Target, a DUF2513 domain-containing protein from Burkholderiales (possibly one domain of it): MKRDWDTIRSVLEEIEGLGEQQFQGAQYSYGQDTPPDETERVRHLLLLRDAGFIQGVRFDSLGGPGIASPELTWEGHELLDIIRSKTVWTKVKSMAKDKGLELSLDAVKALGKVALDQVIGGIA

Starting nanobody: EVQLQASGGGLVQAGGSLRLSCAASRSISDFEKLGWYRQAPGKQRELVASIFSSGTLKYPDSVKGRFAISRDNAENTVYLQMNSLKPEDTAVYYCNTRSPGGKHFWGQGTQVTVSS

Co-folded model of the target and the binder:
Amino acid sequence: MKRDWDTIRSVLEEIEGLGEQQFQGAQYSYGQDTPPDETERVRHLLLLRDAGFIQGVRFDSLGGPGIASPELTWEGHELLDIIRSKTVWTKVKSMAKDKGLELSLDAVKALGKVALDQVIGGIA
Amino acid sequence: EVQLQASGGGLVQAGGSLRLSCAASRSISDFEKLGWYRQAPGKQRELVASIFSSGTLKYPDSVKGRFAISRDNAENTVYLQMNSLKPEDTAVYYCNTRSPGGKHFWGQGTQVTVSS
Repeated sequence: MKRDWDTIRSVLEEIEGLGEQQFQGAQYSYGQDTPPDETERVRHLLLLRDAGFIQGVRFDSLGGPGIASPELTWEGHELLDIIRSKTVWTKVKSMAKDKGLELSLDAVKALGKVALDQVIGGIA
Repeated sequence: EVQLQASGGGLVQAGGSLRLSCAASRSISDFEKLGWYRQAPGKQRELVASIFSSGTLKYPDSVKGRFAISRDNAENTVYLQMNSLKPEDTAVYYCNTRSPGGKHFWGQGTQVTVSS
């Protein structure tokens, strides 16, 4: 599976928004009736959980693994703030390109801190 | 259980417009995601438009700027406005919902045919 940063942003935004819905235990998994784009979203969700950006209870189903009651961790909120900010995200992509770096989760976190410092420094 | 009834398909010339409707058997405010998908012969079903409960909209680049998803909670209906239609948009169009329990519900498809 290749990382898709638009999918990562969309997944994190969806999980952030769950707190406004009054329901018990959202579940995300895939099966026969799951469209391909939703399968990829669940795969990204599990990647983000394993990387510590989302917390939740992993379970197995007939169609594959899933997660129950997902919530953003503190690190998940920080990652989302980096990748949804047009100014910060543009700087992160530019710095990665200039350095010949792939946009891994660790690289985006590290470059995000540098990009944020530059934005804050530019304000002052 | 929810039933979805898609309608509004038909034959249209390139450059034309169609509006698809999807009536739900229960309140559409209950779903985390409402979406439209399409499937052309020999191809996988692909996302065309989605609206999340947060109000966030998602479109693939192939239809962005030409298609618009919307909803009417009072009528329990989801719409897809399709403008500037191209022969490549020819497909069976399906509406879909996702509930908080992760279940997907699918409507029967409506055929859209765009002639050149």

The site combines helical target residues, including Glu14, Leu18, Asp37, Glu38 and Arg41, with loop residues, including Phe23, Gln27 to Ser29 and Asp33 to Pro35. It is largely acidic, with some nonpolar patches. Numbering is sequential along each chain and follows no antibody scheme. All structures are computed, and every effect on binding is a judgment drawn from a model's rating of the interface, with nothing measured.

Each mutant carries one substitution in the binder and is compared with the running best, initially the starting nanobody.

The first is p.Arg98His, in CDR3. Arg98 forms salt bridges with the target's Glu14 and Glu38, packs against Glu38 and lies near the like-charged Arg41. Predicted binding is reduced, and the model finds no reliable placement for the mutant. Histidine is shorter and mostly neutral, so it probably cannot span the glutamates.

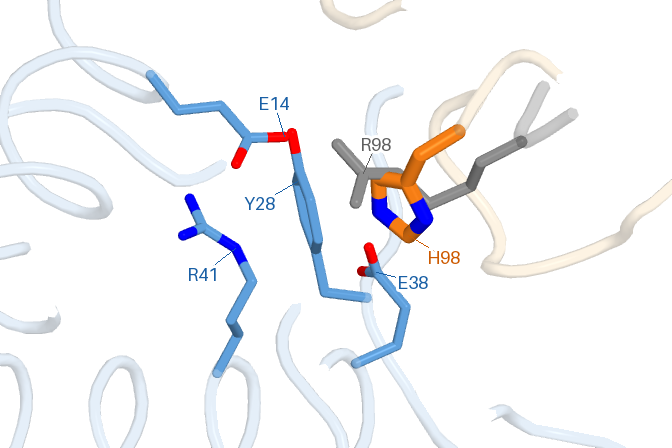
Close-up of p.Arg98His, with the old side chain in gray, the new one in orange, and target residues Glu14, Tyr28, Glu38 and Arg41 in blue. Dashes in these pictures mark polar contacts in a single prediction; a bond that most other predictions lack is treated as absent in the text.

In CDR1, p.Lys33Val replaces a lysine that pairs with the target's Asp37 and Glu38 and rests against Glu38. Computed binding goes down, leaving the docking uncertain. Valine has neither the reach nor the charge to engage these carboxylates, which likely accounts for the loss.

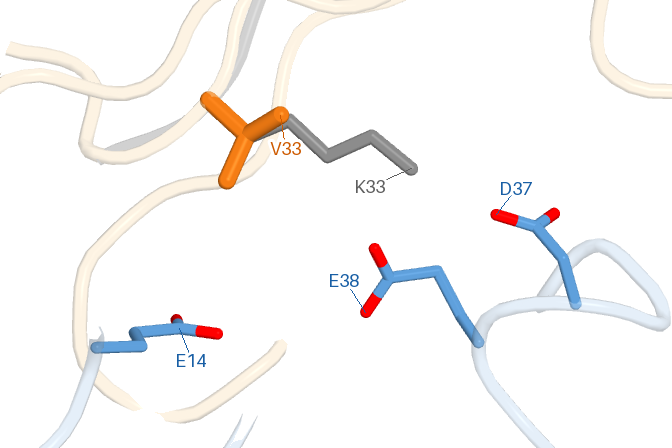
The p.Lys33Val mutant overlaid on the earlier design's pose, with target Glu14, Asp37 and Glu38.

The substitution p.Gly101Leu adds a side chain to a CDR3 position that only grazes the target's Gln27. It reduces predicted binding, and no trustworthy complex emerges. The loop may need glycine's flexibility or lack room for leucine, though so faint a contact settles neither idea.

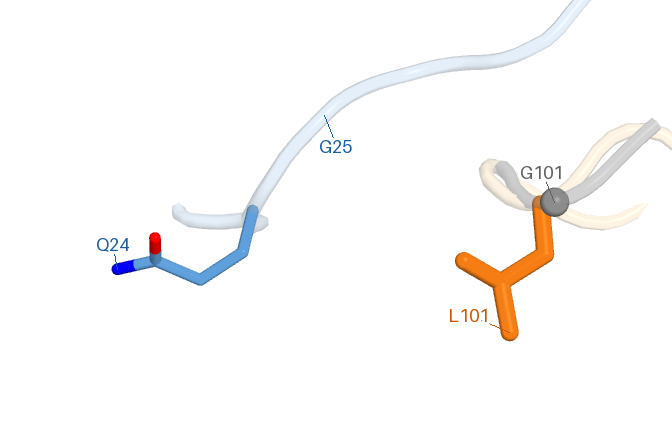
The p.Gly101Leu mutant in the earlier design's pose, beside target Gln24 and Gly25.

With p.Arg98Glu, the residue bridging the target's Glu14 and Glu38 has its charge reversed. Predicted binding is reduced, and the model cannot settle on an arrangement. A carboxylate placed between these glutamates would be expected to repel both, whatever it might gain from the nearby Arg41.

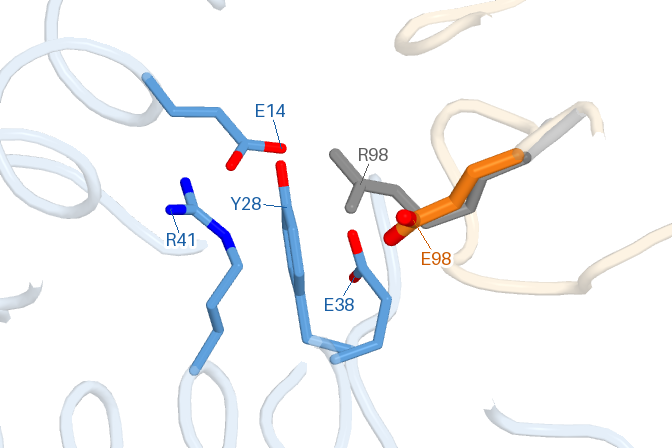
The p.Arg98Glu mutant superimposed on the earlier pose, with target Glu14, Tyr28, Glu38 and Arg41.

Next, p.Arg98Met puts a long, flexible, neutral chain in place of the arginine that pairs with and packs against the target's Glu38. Computed binding goes down, again without a dependable pose. Methionine can mimic arginine's hydrocarbon stem but not its charged tip, suggesting that length alone is insufficient.

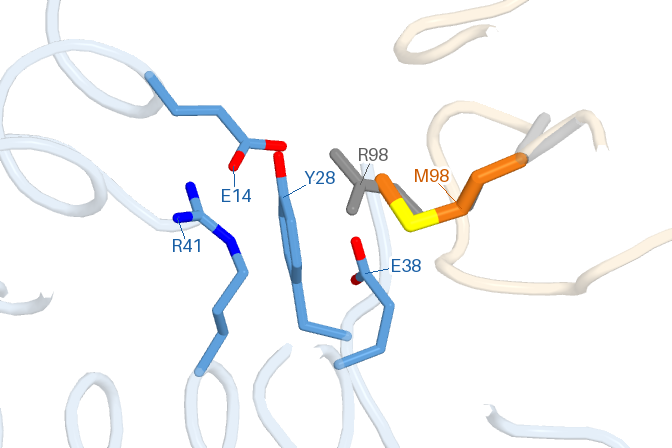
Target Glu14, Tyr28, Glu38 and Arg41 around p.Arg98Met, shown in the earlier design's pose.

The mutant p.Arg98Val exchanges the same salt-bridging arginine for a short, branched side chain. Predicted binding is reduced, and the binder's position is unresolved. Valine presumably leaves the target's Glu14 and Glu38 without their shared positive partner. The starting nanobody remains the running best.

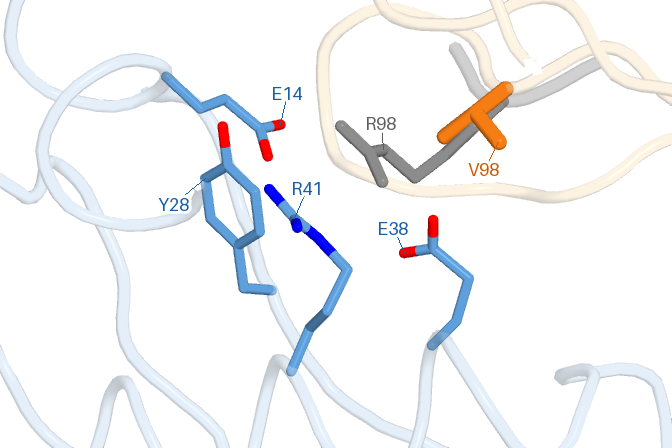
The p.Arg98Val mutant mapped onto the earlier pose, near target Glu14, Tyr28, Glu38 and Arg41.

Farther along CDR3, p.Pro100Val replaces a proline that lies against the target's Phe23 and makes a backbone hydrogen bond with Gln27. Predicted binding is improved, and this becomes the running best. Val100 only brushes the target's Leu18 and Gln21. Elsewhere, binder Phe52 stops packing against Glu14, and binder Lys58 moves away from the like-charged Arg41. These contacts do not clearly explain the gain, although removing proline's ring may let the loop settle more comfortably.

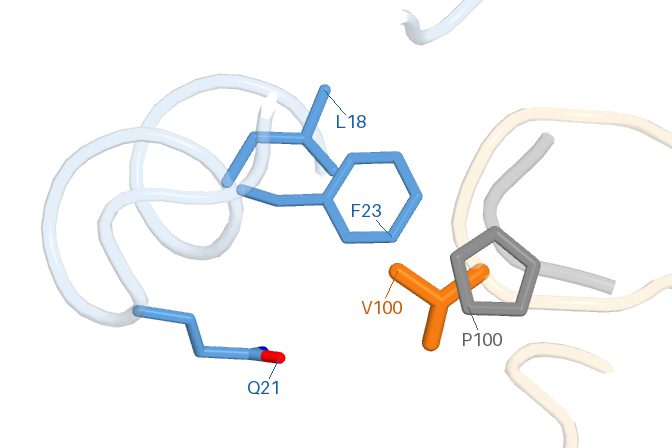
Close-up of p.Pro100Val with target Leu18, Gln21 and Phe23, the old binder overlaid on the new pose.

At the base of CDR3, p.Asn96Tyr enlarges a residue that has no consistent contact with the target. Computed binding goes up, so Tyr96 is carried forward alongside Val100. The ring packs against the target's Pro35 and Glu38, while binder His104 gives up its packing on those residues and binder Leu47 leaves Asp37. The larger side chain may fill space that asparagine leaves open, and aromatic rings generally sit well against proline.

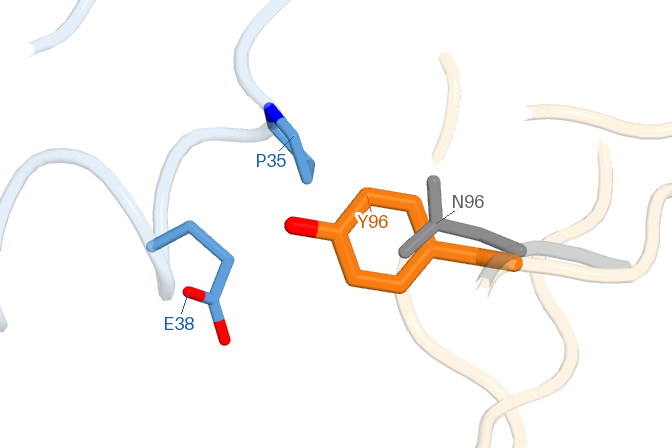
Close-up of p.Asn96Tyr beside target Pro35 and Glu38.

The substitution p.Tyr96Gly removes the side chain now resting on the target's Pro35 and Glu38. Predicted binding is sharply reduced, and the model has no firm placement for the binder. Glycine could both leave a cavity and loosen the base of CDR3.

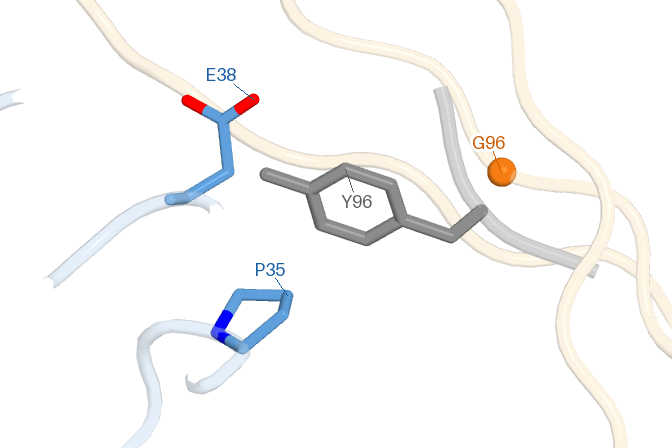
Target Pro35 and Glu38 beside the p.Tyr96Gly substitution.

Back in CDR1, p.Glu32Asp shortens a glutamate that, in the running best, packs against the target's Glu14 despite their shared charge. Computed binding goes down steeply. Asp32 stays close to Glu14 but no longer packs against it, and binder Val100 loses the contact it has by now made with Phe23. The shorter chain seems to keep the repulsion while giving up the compensating fit.

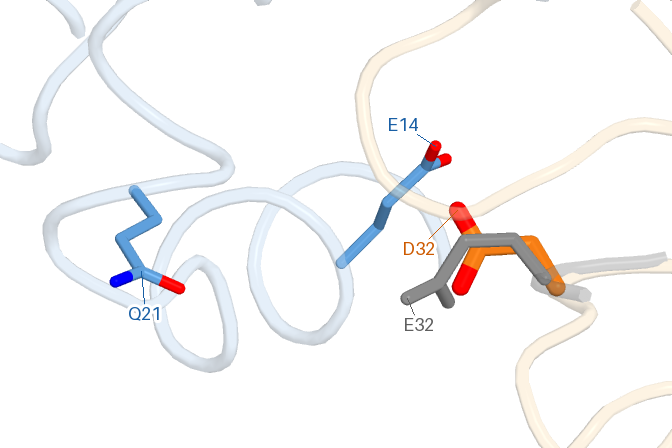
Close-up of p.Glu32Asp with target Glu14 and Gln21.

With p.Tyr96Arg, a positive side chain replaces the ring lying on the target's Pro35 and Glu38. Predicted binding is reduced. Arg96 packs against both and adds a salt bridge to Glu38, binder Leu47 regains Asp37, and the backbone of binder Gly101 bonds to Tyr28. However, binder Val100 loses Phe23, and binder Trp106 loses its hydrogen bond to the Asp33 backbone. Glu38 already pairs with the binder's Lys33 and Arg98, so further charge may add too little to offset the rearrangement.

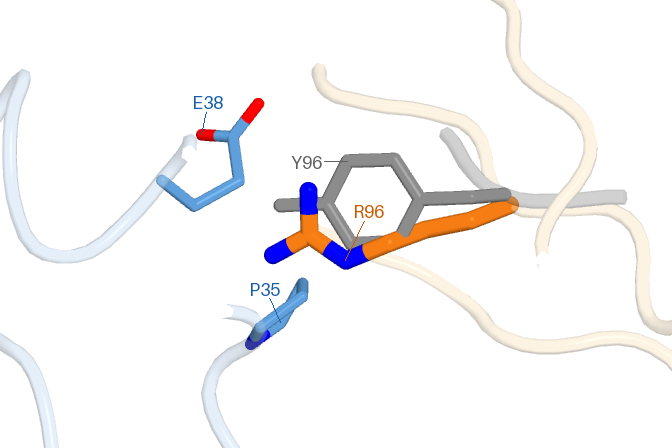
The p.Tyr96Arg substitution next to target Pro35 and Glu38.

The mutant p.Tyr96Met offers a flexible, nonpolar chain in place of tyrosine's packing on the target's Pro35 and Glu38. Predicted binding is essentially unchanged, and the running best keeps Tyr96. Met96 makes no lasting target contact, and binder Trp106 loses its bond to Asp33. Meanwhile, binder His104 packs against and hydrogen-bonds to Glu38, and binder Leu47 returns to Asp37. Neighbors apparently compensate, so direct contact from position 96 may be dispensable.

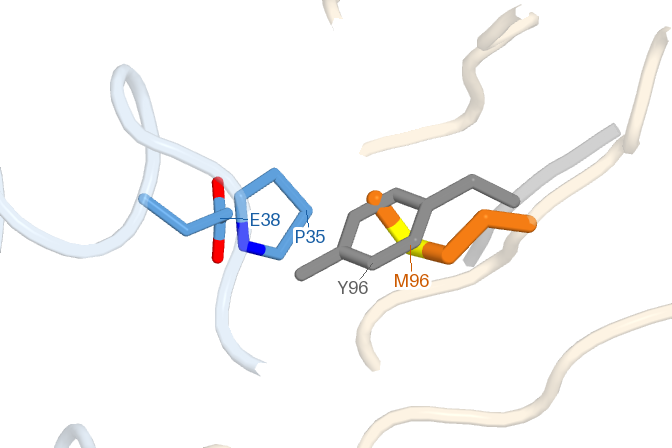
Close-up of p.Tyr96Met with target Pro35 and Glu38.

In p.Arg98Ile, a branched hydrocarbon replaces the arginine that bridges the target's Glu14 and Glu38. Computed binding goes down. Ile98 still packs against Glu38, and binder Glu32 gains packing and a hydrogen bond with the target's Tyr28, but the salt bridges from position 98 are gone. This points to charge pairing as arginine's main contribution, outweighing any repulsion from Arg41.

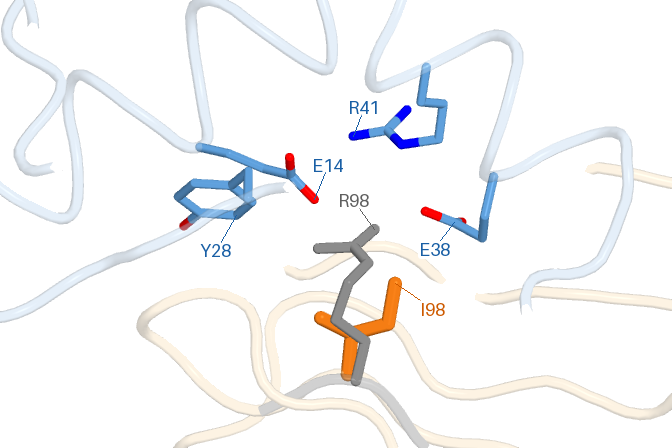
The p.Arg98Ile substitution among target Glu14, Tyr28, Glu38 and Arg41.

The substitution p.Arg98Phe places an aromatic ring where arginine pairs with those same target glutamates. Predicted binding is greatly reduced, with no credible docking. A rigid, uncharged ring is probably a poor fit among carboxylates, consistent with the losses for every other replacement here.

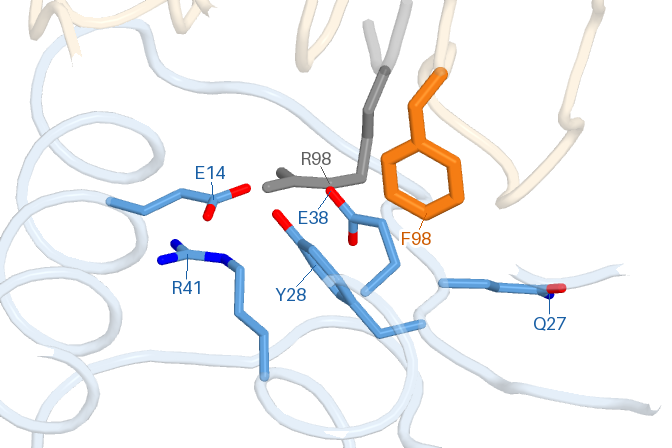
Close-up of p.Arg98Phe with target Glu14, Gln27, Tyr28, Glu38 and Arg41.

The mutant p.Lys33Arg retains the positive charge that pairs with the target's Asp37 and Glu38. Computed binding goes down by a wide margin. Arg33 preserves the salt bridges and the packing on Glu38, while binder Val100 shifts from Phe23 to Gln22 and binder His104 comes to rest on Glu38. The local contacts do not explain so large a drop, though the bulkier guanidinium group may displace CDR3.

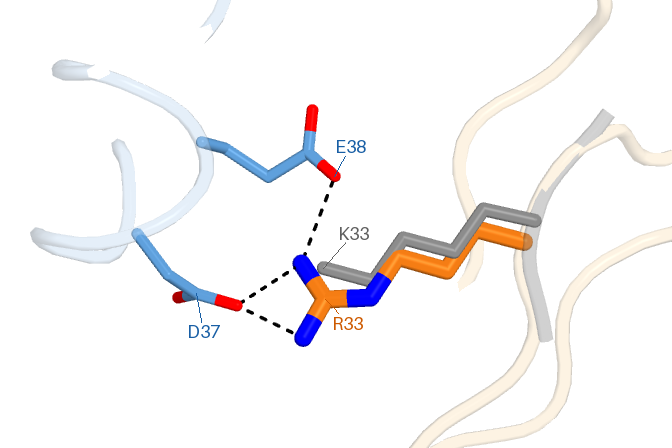
The p.Lys33Arg substitution facing target Asp37 and Glu38.

With p.Lys33Ser, a small polar residue replaces the lysine held between the target's Asp37 and Glu38. Predicted binding is reduced. Ser33 hydrogen-bonds to Glu38, which likely falls short of the lost charge pairing and packing. Taken with valine and arginine, this suggests that the position needs both lysine's charge and its slender shape.

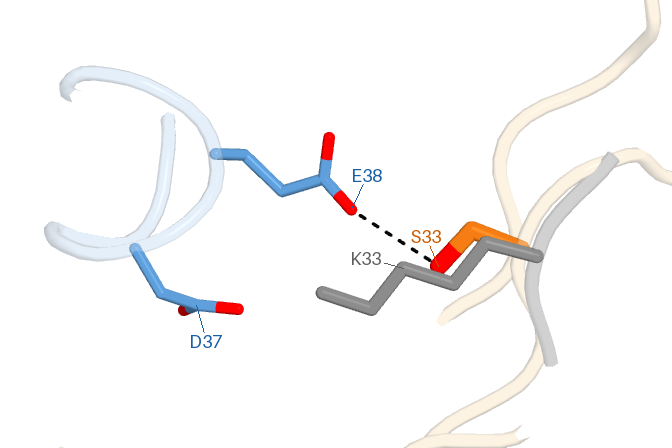
Close-up of p.Lys33Ser with target Asp37 and Glu38.

In CDR3, p.Gly102Ser adds a small hydroxyl-bearing side chain where glycine only skims the target's Gln27 and Tyr28. Computed binding goes up, and Ser102 joins Val100 and Tyr96 in the running best. It packs against Tyr28 and hydrogen-bonds to the backbone of Ser29, while its own backbone takes over the bond to Gln27 from binder Gly101. Binder Val100 gains packing on Leu18 and binder Leu47 on Asp37, although binder Lys58 again approaches Arg41. Serine plausibly fastens CDR3 to this target loop, whose exposed backbone suits a small polar partner.

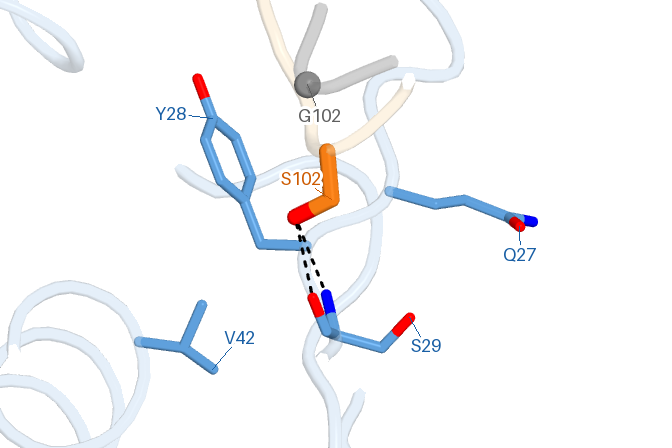
The p.Gly102Ser substitution with target Gln27, Tyr28, Ser29 and Val42.

The substitution p.Glu32Tyr puts a neutral ring in place of the glutamate packed against the target's like-charged Glu14. Predicted binding is reduced. Tyr32 still packs against Glu14, the repulsion there is gone, and binder Lys58 moves away from Arg41, so the contacts offer no clear reason. Since aspartate also does worse, glutamate's particular length and flexibility may matter more than its charge.

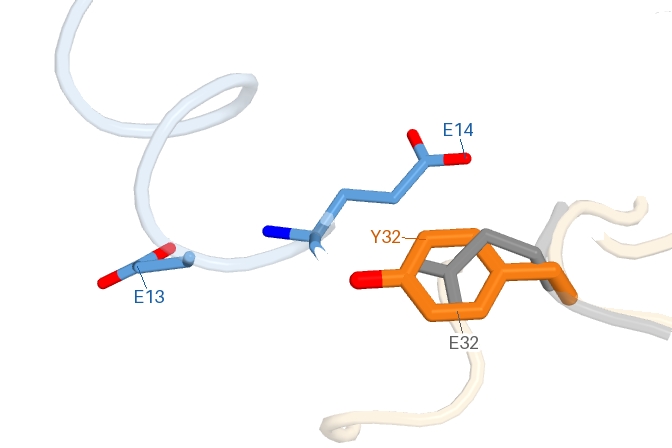
Close-up of p.Glu32Tyr beside target Glu13 and Glu14.

In p.Tyr96Ile, a branched aliphatic residue replaces the ring covering the target's Pro35 and Glu38. Computed binding goes down. Ile96 has no persistent target contact. Binder His104 moves onto Glu38 and loses its packing and hydrogen bond with Asp33, and binder Trp106 also loses its bond to Asp33. Methionine is tolerated without touching the target, so isoleucine's cost may come from its stiffer, branched shape unsettling these neighbors.

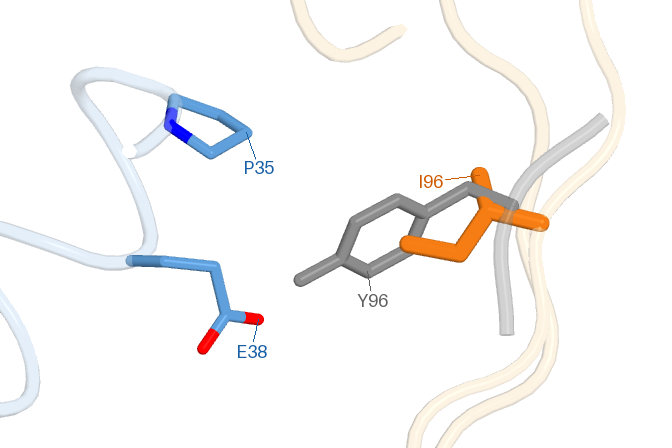
The p.Tyr96Ile substitution near target Pro35 and Glu38.

The best design overall combines p.Asn96Tyr, p.Pro100Val and p.Gly102Ser. Its predicted binding is greatly improved over the start, and its interface is modelled with confidence.

Final nanobody: EVQLQASGGGLVQAGGSLRLSCAASRSISDFEKLGWYRQAPGKQRELVASIFSSGTLKYPDSVKGRFAISRDNAENTVYLQMNSLKPEDTAVYYCYTRSVGSKHFWGQGTQVTVSS

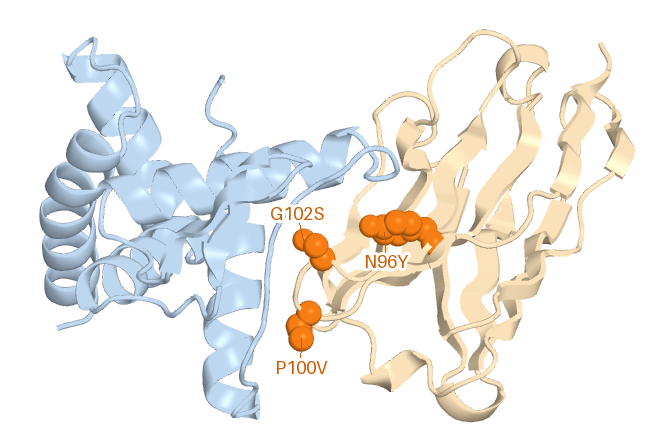
The whole final complex, with the target in pale blue, the binder in pale orange and the side chains that differ from the start as orange spheres.

Against this target, the predictions favor a binder that meets the acidic cluster with precisely shaped positive side chains: Arg98 for the target's Glu14 and Glu38, and Lys33 for its Asp37 and Glu38. Around these, they favor tyrosine at binder position 96 over Pro35 and Glu38, with methionine about equivalent. In the CDR3 loop, they favor a compact nonpolar Val100 against the target's Leu18 and Phe23, glycine over leucine at 101, and a small polar Ser102 along Gln27 to Ser29. Binder Glu32 is preferred to aspartate or tyrosine, despite facing a like charge.

Other binder residues complete the modelled interface, though none is tested by substitution. Tyr37 contacts the target's Pro35 and Asp37, Leu47 rests on Asp37, Phe52 lies against Arg41, and His104 and Trp106 hold the stretch from Asp33 to Pro35.

The predictions disfavor removing the charge at binder position 33 or 98, and placing glycine, isoleucine or arginine at 96. They also caution against judging by charge or chemical similarity alone, since an added salt bridge at 96 does not help, and the conservative p.Lys33Arg and p.Glu32Asp are among the most costly substitutions for computed binding.